Q: The target is a nonstructural protein: MIYKIYSVKDAVAGQFSEPRIFMNEGLAVRWFKNLCEKSEIASDLSLYYLGEYDLESGAISSAPEFVMNGILEVAK

The starting binder is a nanobody, numbered sequentially: QVQLVESGGGLVQAGGSLRLSCAASGFAASKMQNAWYRQAPGKEREWVAAITARDGYTKYADSVKGRFTISRDNAKNTVYLQMNSLKPEDTAVYYCYVSNDDQYWGQGTQVTVSA

A model of the two together, with the target as the first chain:
């Protein structure tokens, strides 16, 4: 069973958050959208895919890739 | 360097359809967040639709849900906006937008919907 690993990059801090695992990217995207709706610093945040975690072998692969920015639309 | 070229705009009667294209060069569109914005005369630019990098999860403004579809063809490095059931209120200049750490805008394409 493969889980996907994600983290939030804070552009001001220059750091990635503690990683989180999800069964699929759609769950990570939904979680990140909810996080950003509640955050005053959403404009500094971006979601990254980091790699995969194999629950059977314990193997972790690393392949960091950008997914989305924290701001999808301008609030009015 | 990223270059974005929009096409597919024009004049259409209400109820009609148009398909906008945004051809990207300089980077893979699949590695960036892609979106469409629009600006009607005398109004602020507003977000219309977005698609994430990688697996391409989509989101739409309430005013276009069910009528517009954003998609990406990775082989052609092109993002599309299929606009169905067009209304005069959809009249605007439509802009292609891509982002990661940086933000890039296309030059815009005019869409005019006559009653």

A: All structures and outcomes here are computed predictions, not measurements.

Q: Would isoleucine in place of the binder's Ser99 strengthen its grip?

A: No, the predicted grip weakens. Ser99, in CDR3, hydrogen-bonds to target Asn69, whereas isoleucine only rests against it. Binder Asn100 also loses its backbone bond to Asn69. New contacts with target Leu72 apparently fail to compensate in this setting.

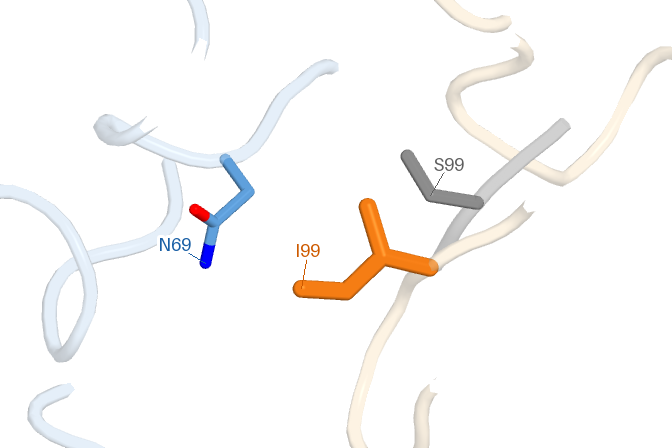
Isoleucine in place of Ser99 near Asn69, with old side chains gray, new ones orange and target residues blue. In every panel, a dashed line is a polar contact in that particular model; some don't hold up in repeat predictions, and the text doesn't count them.

Q: Would asparagine in place of binder Asp102 leave binding unaffected?

A: Yes, predicted binding is essentially unchanged. Neither residue makes steady target contact from this CDR3 position, although binder Asn100 again loses its bond to target Asn69.

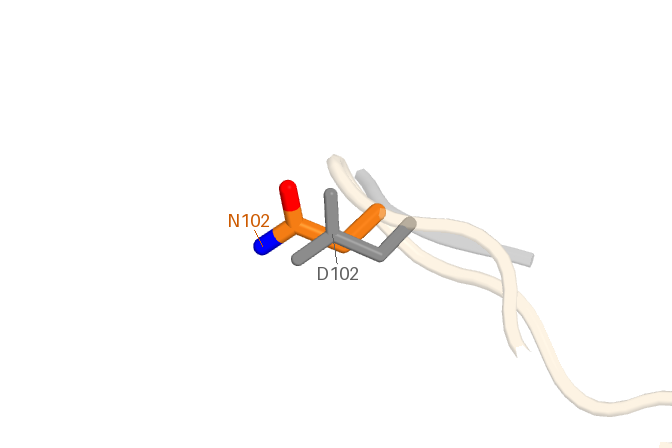
Asparagine in place of Asp102, with no target residue near enough to draw.

Q: Up, down or flat with tryptophan in place of binder Thr52?

A: Far down, with no reliable complex predicted. Thr52, in CDR2, lies against target Met68, where a bulky double ring probably lacks room.

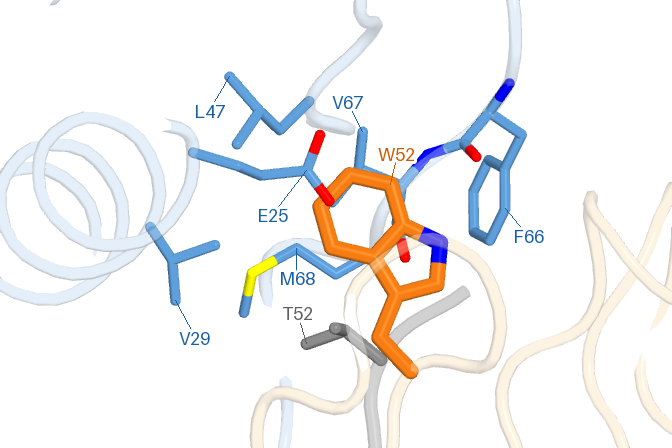
Tryptophan in place of Thr52, overlaid on the parent's pose near Phe66, Val67 and Met68.

Q: How is binding affected by serine in place of binder Thr52, proline in place of Asp55 and isoleucine in place of Tyr57?

A: Predicted binding falls sharply, and the binder's placement becomes uncertain. These edits trim the side chain touching target Met68, remove the salt bridge to target Lys4 and take away the ring lying along target Glu25, Gly26 and Val29. Any could be responsible.

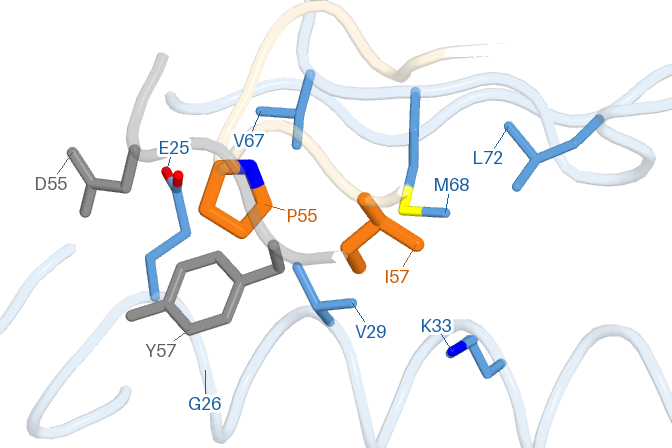
Isoleucine in place of Tyr57 and proline in place of Asp55, near Glu25, Gly26 and Val29.

Q: Does binding go down with glutamine in place of binder Ala53?

A: Yes, steeply in the prediction, leaving no dependable pose. Ala53 nestles against target Phe66 and Val67, bonding backbone to backbone with Val67. A longer side chain may prevent that close approach.

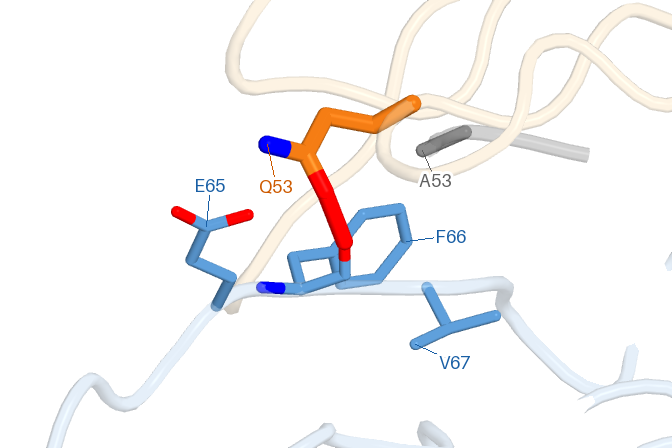
Glutamine in place of Ala53, near Glu65, Phe66 and Val67.

Q: Does glycine in place of binder Arg54 improve on the parent?

A: No, expected binding declines greatly, and no convincing complex forms. Arg54 forms salt bridges with target Glu25 and Glu65 and leans on target Tyr49. Glycine can do neither, which likely outweighs any relief of repulsion from target Lys4.

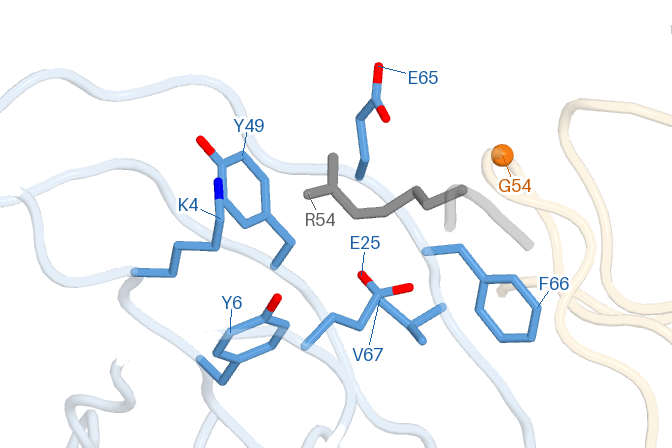
Glycine in place of Arg54, near Lys4, Glu25, Tyr49 and Glu65.

Q: Would tyrosine in place of binder Met32, serine in place of Gln33 and phenylalanine in place of Asn100 tighten the grip?

A: No, the modelled grip is far weaker and the pose unresolved. Met32 only grazes target Phe66, but Gln33, in CDR1, spans target Phe66, Met68 and Leu72 and bonds to the Asn69 backbone. Serine may be too short, though the added rings could also crowd Phe66, which binder Asn100 touches.

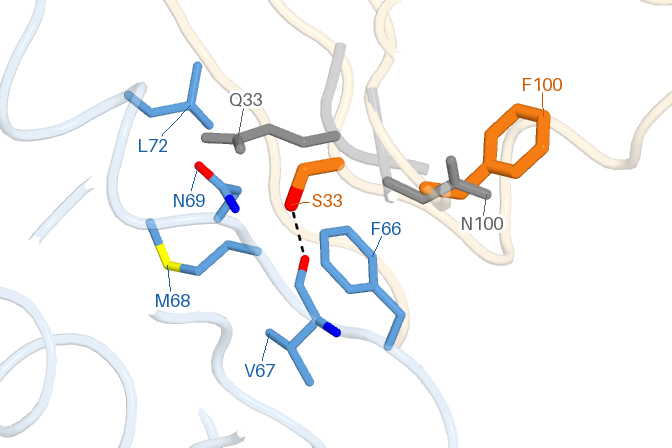
Serine in place of Gln33 and phenylalanine in place of Asn100, near Phe66, Met68 and Asn69.

Q: Is binding unaffected by valine in place of binder Ala29, threonine in place of Asn34 and isoleucine in place of Ser99?

A: No, it is predicted to drop substantially. Ser99 and Asn100 lose their bonds to target Asn69, and binder Tyr57 leaves target Glu25. Positions 29 and 34 have no steady target contact before or after, so contacts hardly explain the size of the drop.

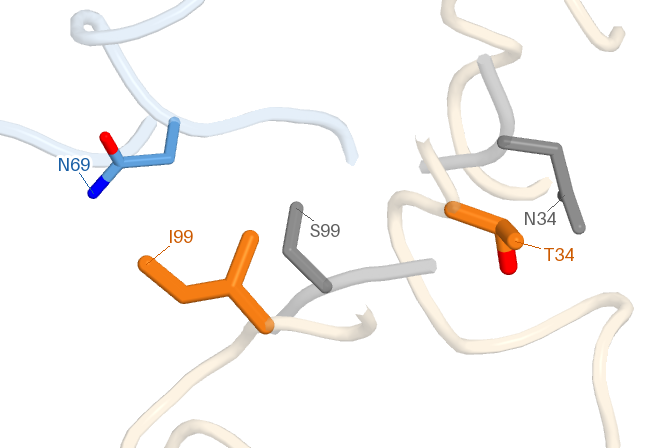
Isoleucine in place of Ser99 and threonine in place of Asn34, with Asn69 drawn.

Q: Up, down or flat with tyrosine in place of binder Thr52, lysine in place of Arg54 and serine in place of Thr58?

A: Well down, with no trustworthy pose computed. Tyrosine may crowd target Met68, and lysine, though positive, may not span target Glu25 and Glu65 as arginine does. Thr58 only brushes target Lys33. The effects cannot be separated.

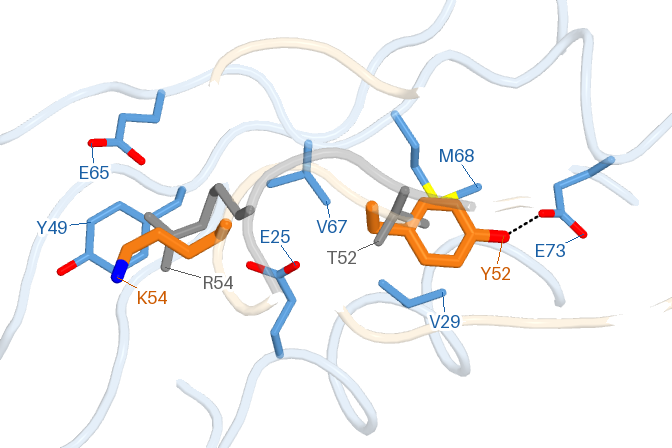
Lysine in place of Arg54 and tyrosine in place of Thr52, near Glu25, Glu65 and Met68.

Q: What does valine in place of binder Gln33 do to binding?

A: It greatly reduces predicted binding and leaves the pose unsettled. Valine cannot replace glutamine's hydrogen bond to the backbone of target Asn69, and is probably too short to cover target Phe66, Met68 and Leu72.

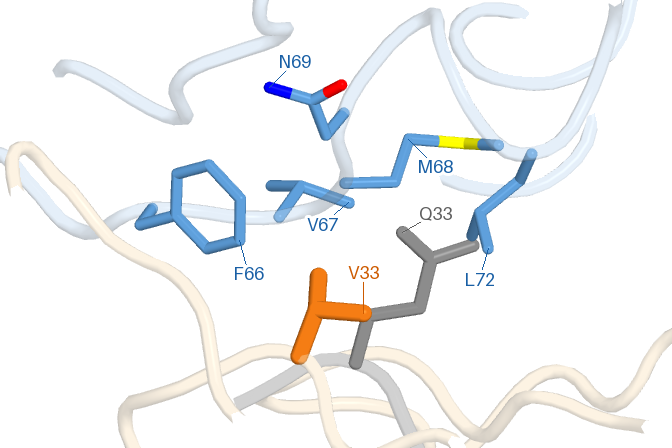
Valine in place of Gln33, near Phe66, Met68, Asn69 and Leu72.

Q: Does binding fall with glutamate in place of binder Asp55?

A: No, predicted binding rises, and this variant becomes the parent. Both acids form a salt bridge with target Lys4 and a backbone hydrogen bond to target Glu25, so the contacts don't explain the gain. The longer side chain may better balance attraction to Lys4 against repulsion from Glu25.

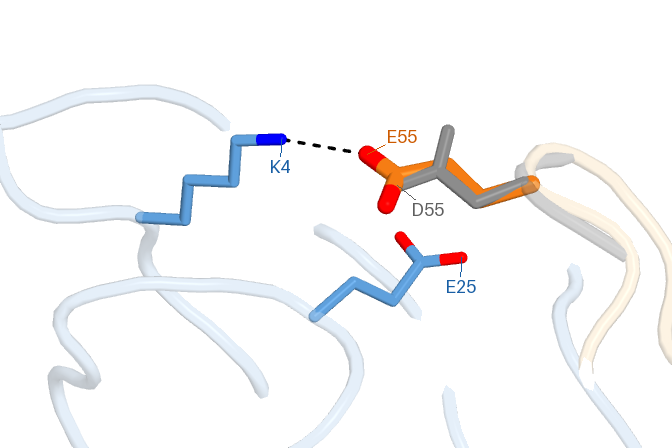
Glutamate in place of Asp55, near Lys4 and Glu25.

Q: Is the parent improved by valine in place of binder Ala29, alanine in place of Ser99 and asparagine in place of Asp102?

A: No, predicted binding is on a par, so the parent stays. Alanine gives up the hydrogen bond to target Asn69 and only skims the surface, while positions 29 and 102 remain out of contact. Elsewhere, binder Tyr37 gains contact with target Leu72, while contacts with target Glu73 and Ala75 are lost.

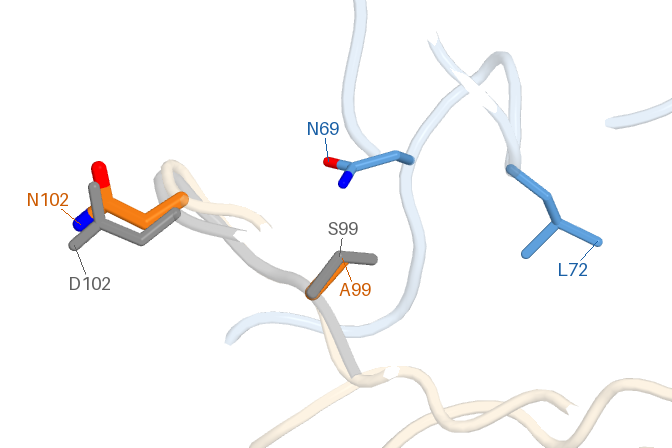
Alanine in place of Ser99 and asparagine in place of Asp102, with Asn69 and Leu72 drawn.

Q: Would proline in place of binder Ala28, isoleucine in place of Ser99 and asparagine in place of Asp102 strengthen the grip?

A: Yes, the predicted grip strengthens, and all three edits carry forward. Ile99 rests against target Asn69, while positions 28 and 102 make no steady contact. Binder Ala35 and Tyr37 now meet target Leu72, though Tyr37 releases target Glu73. Isoleucine alone hurt the starting design, so its effect seems to depend on the surrounding sequence.

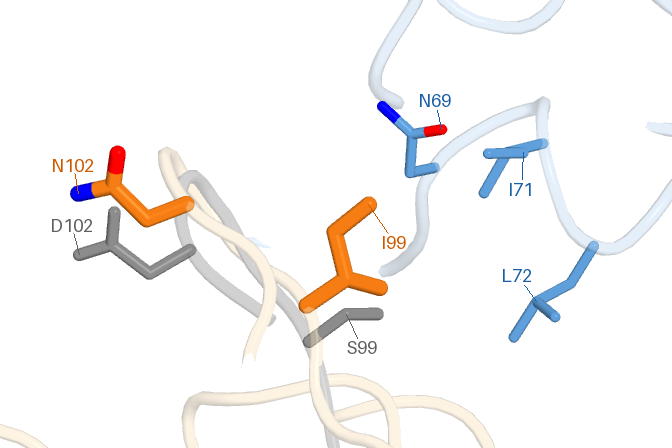
Isoleucine in place of Ser99 and asparagine in place of Asp102, with Asn69, Ile71 and Leu72 drawn.

Q: Would serine in place of binder Tyr97, leucine in place of Ile99 and leucine in place of Asn100 leave binding unchanged?

A: No, computed binding drops heavily. Leu99 still touches target Asn69, but position 97 loses target Leu72 and position 100 loses target Phe66. Binder Ala35 and Tyr37 also leave Leu72. Other residues reach it instead, but apparently cover this hydrophobic side chain less well.

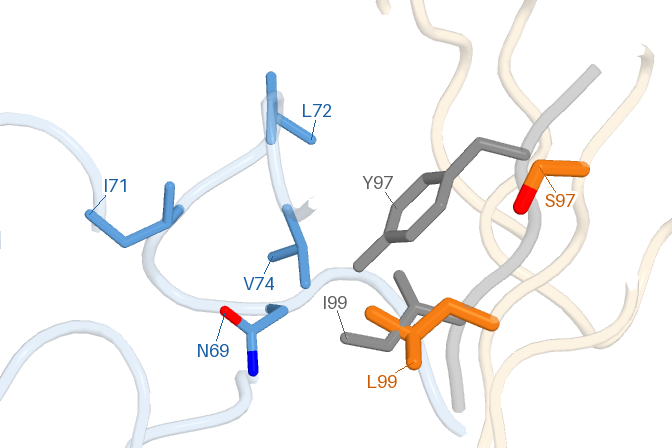
Leucine in place of Ile99 and serine in place of Tyr97, near Asn69, Ile71 and Leu72.

Q: Up, down or flat with arginine in place of binder Gln33, arginine in place of Tyr57 and methionine in place of Asn100?

A: Sharply down, with no credible complex predicted. Gln33 and Asn100 both touch target Phe66, and Tyr57 covers target Gly26 and Val29. Arginine's charge may suit these largely nonpolar surfaces poorly, but no edit is isolated.

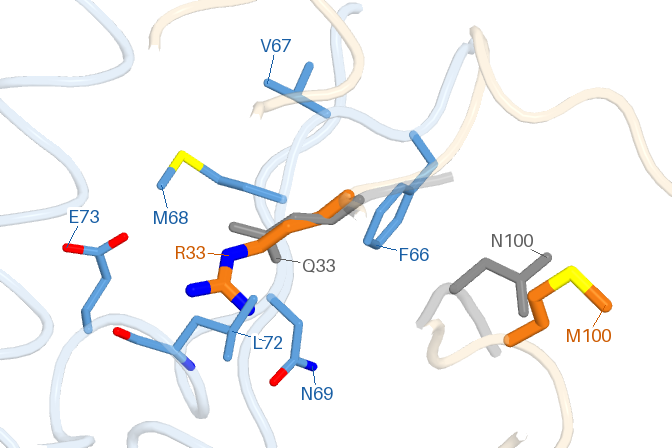
Arginine in place of Gln33 and methionine in place of Asn100, overlaid on the parent's pose near Phe66, Met68 and Asn69.

Q: How does binding respond to tyrosine in place of binder Ala50, phenylalanine in place of Tyr57 and glycine in place of Asp101?

A: Predicted binding improves, making this the parent. Ala50 hardly reaches target Leu72, whereas tyrosine lies against Leu72 and Glu73 and hydrogen-bonds to Glu73. Phe57 keeps the ring contacts but loses the bond to target Gly26, and Gly101 gives up a bond to target Tyr48. Tyr50 plausibly offsets those losses, though the edits came together.

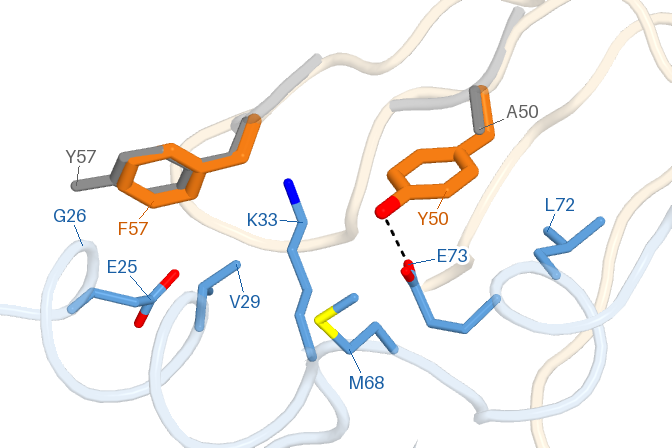
Phenylalanine in place of Tyr57 and tyrosine in place of Ala50, near Gly26, Val29, Leu72 and Glu73.

Q: Does binding decline with histidine in place of binder Tyr50, glycine in place of Ala53 and leucine in place of Arg54?

A: Yes, predicted binding plunges, and the pose becomes unreliable. Leucine cannot form salt bridges with target Glu25 and Glu65, glycine removes the methyl beside target Phe66, and histidine may fall short of target Glu73. Each could contribute.

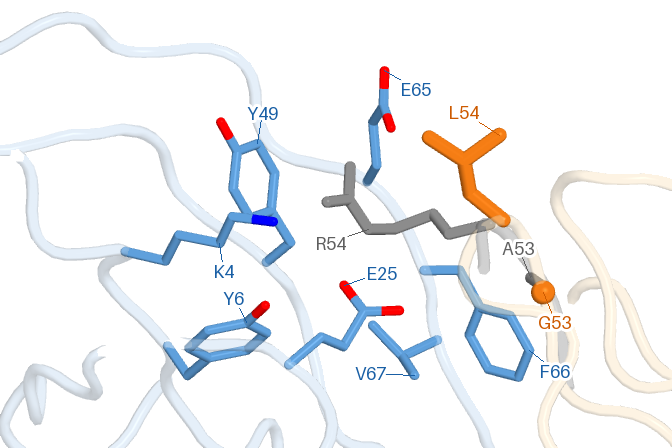
Leucine in place of Arg54 and glycine in place of Ala53, overlaid on the parent's pose near Glu25, Glu65 and Phe66.

Q: Is there a gain with alanine in place of binder Tyr50, aspartate in place of Glu55 and tyrosine in place of Phe57?

A: No, expected binding is far weaker, with no clear placement. Alanine removes the ring against target Leu72 and Glu73, and aspartate shortens the acid facing target Lys4. Yet the starting design had all three residues, so their effect probably depends on the other edits retained.

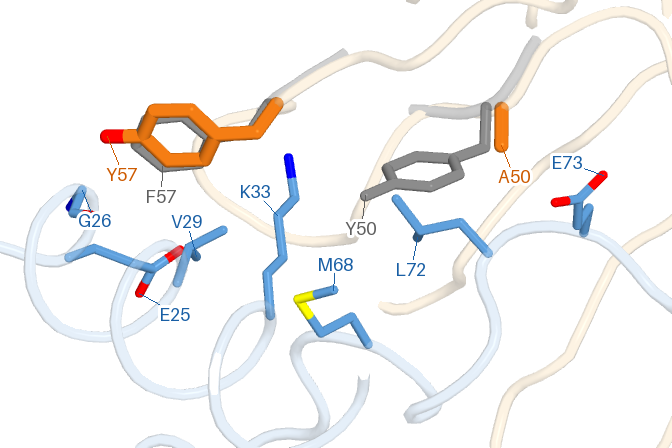
Tyrosine in place of Phe57 and alanine in place of Tyr50, near Gly26, Val29, Leu72 and Glu73.

Q: Would tyrosine in place of binder Phe57, alanine in place of Ile99 and glutamate in place of Gln103 strengthen the grip?

A: No, the predicted grip weakens. Tyr57 regains its bond to target Gly26, and Glu103 forms a salt bridge with target Lys76. However, position 99 trades target Asn69 for Phe66, and binder Ala35 and Tyr37 no longer press against target Leu72. The added polar bonds apparently do not make up for this.

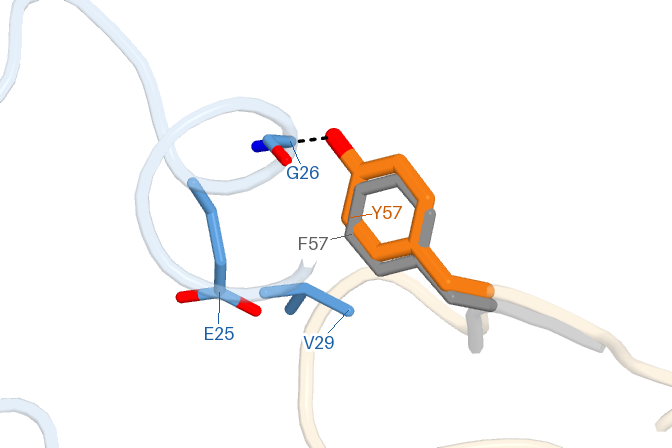
Tyrosine in place of Phe57, near Glu25, Gly26 and Val29.

Q: Which design is best overall?

A: The variant with Pro28, Tyr50, Glu55, Phe57, Ile99, Gly101 and Asn102, which is predicted to bind far better than the start: QVQLVESGGGLVQAGGSLRLSCAASGFPASKMQNAWYRQAPGKEREWVAYITAREGFTKYADSVKGRFTISRDNAKNTVYLQMNSLKPEDTAVYYCYVINGNQYWGQGTQVTVSA

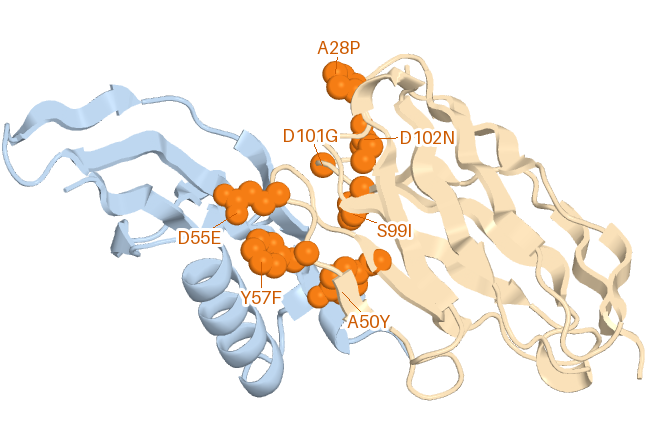
The final complex, with the target pale blue, the binder pale orange and changed side chains as orange spheres.

Q: What does this target want from a binder?

A: The predictions favor a close fit along target Phe66 to Asn69, from the binder's long, polar Gln33, compact Thr52 and small Ala53. Beside these, they favor binder Arg54 bridging target Glu25 and Glu65, glutamate at 55 facing target Lys4, and an aromatic ring at 57 over target Gly26 and Val29.

The best design also surrounds target Leu72 with binder Ala35, Tyr37, Tyr50 and Tyr97, and keeps binder Asn100 against target Phe66. Position 99 depends on context.

The predictions argue against bulk at binder positions 52 and 53, replacing Gln33 or Arg54, and trading away the contacts around target Leu72 for polar bonds elsewhere.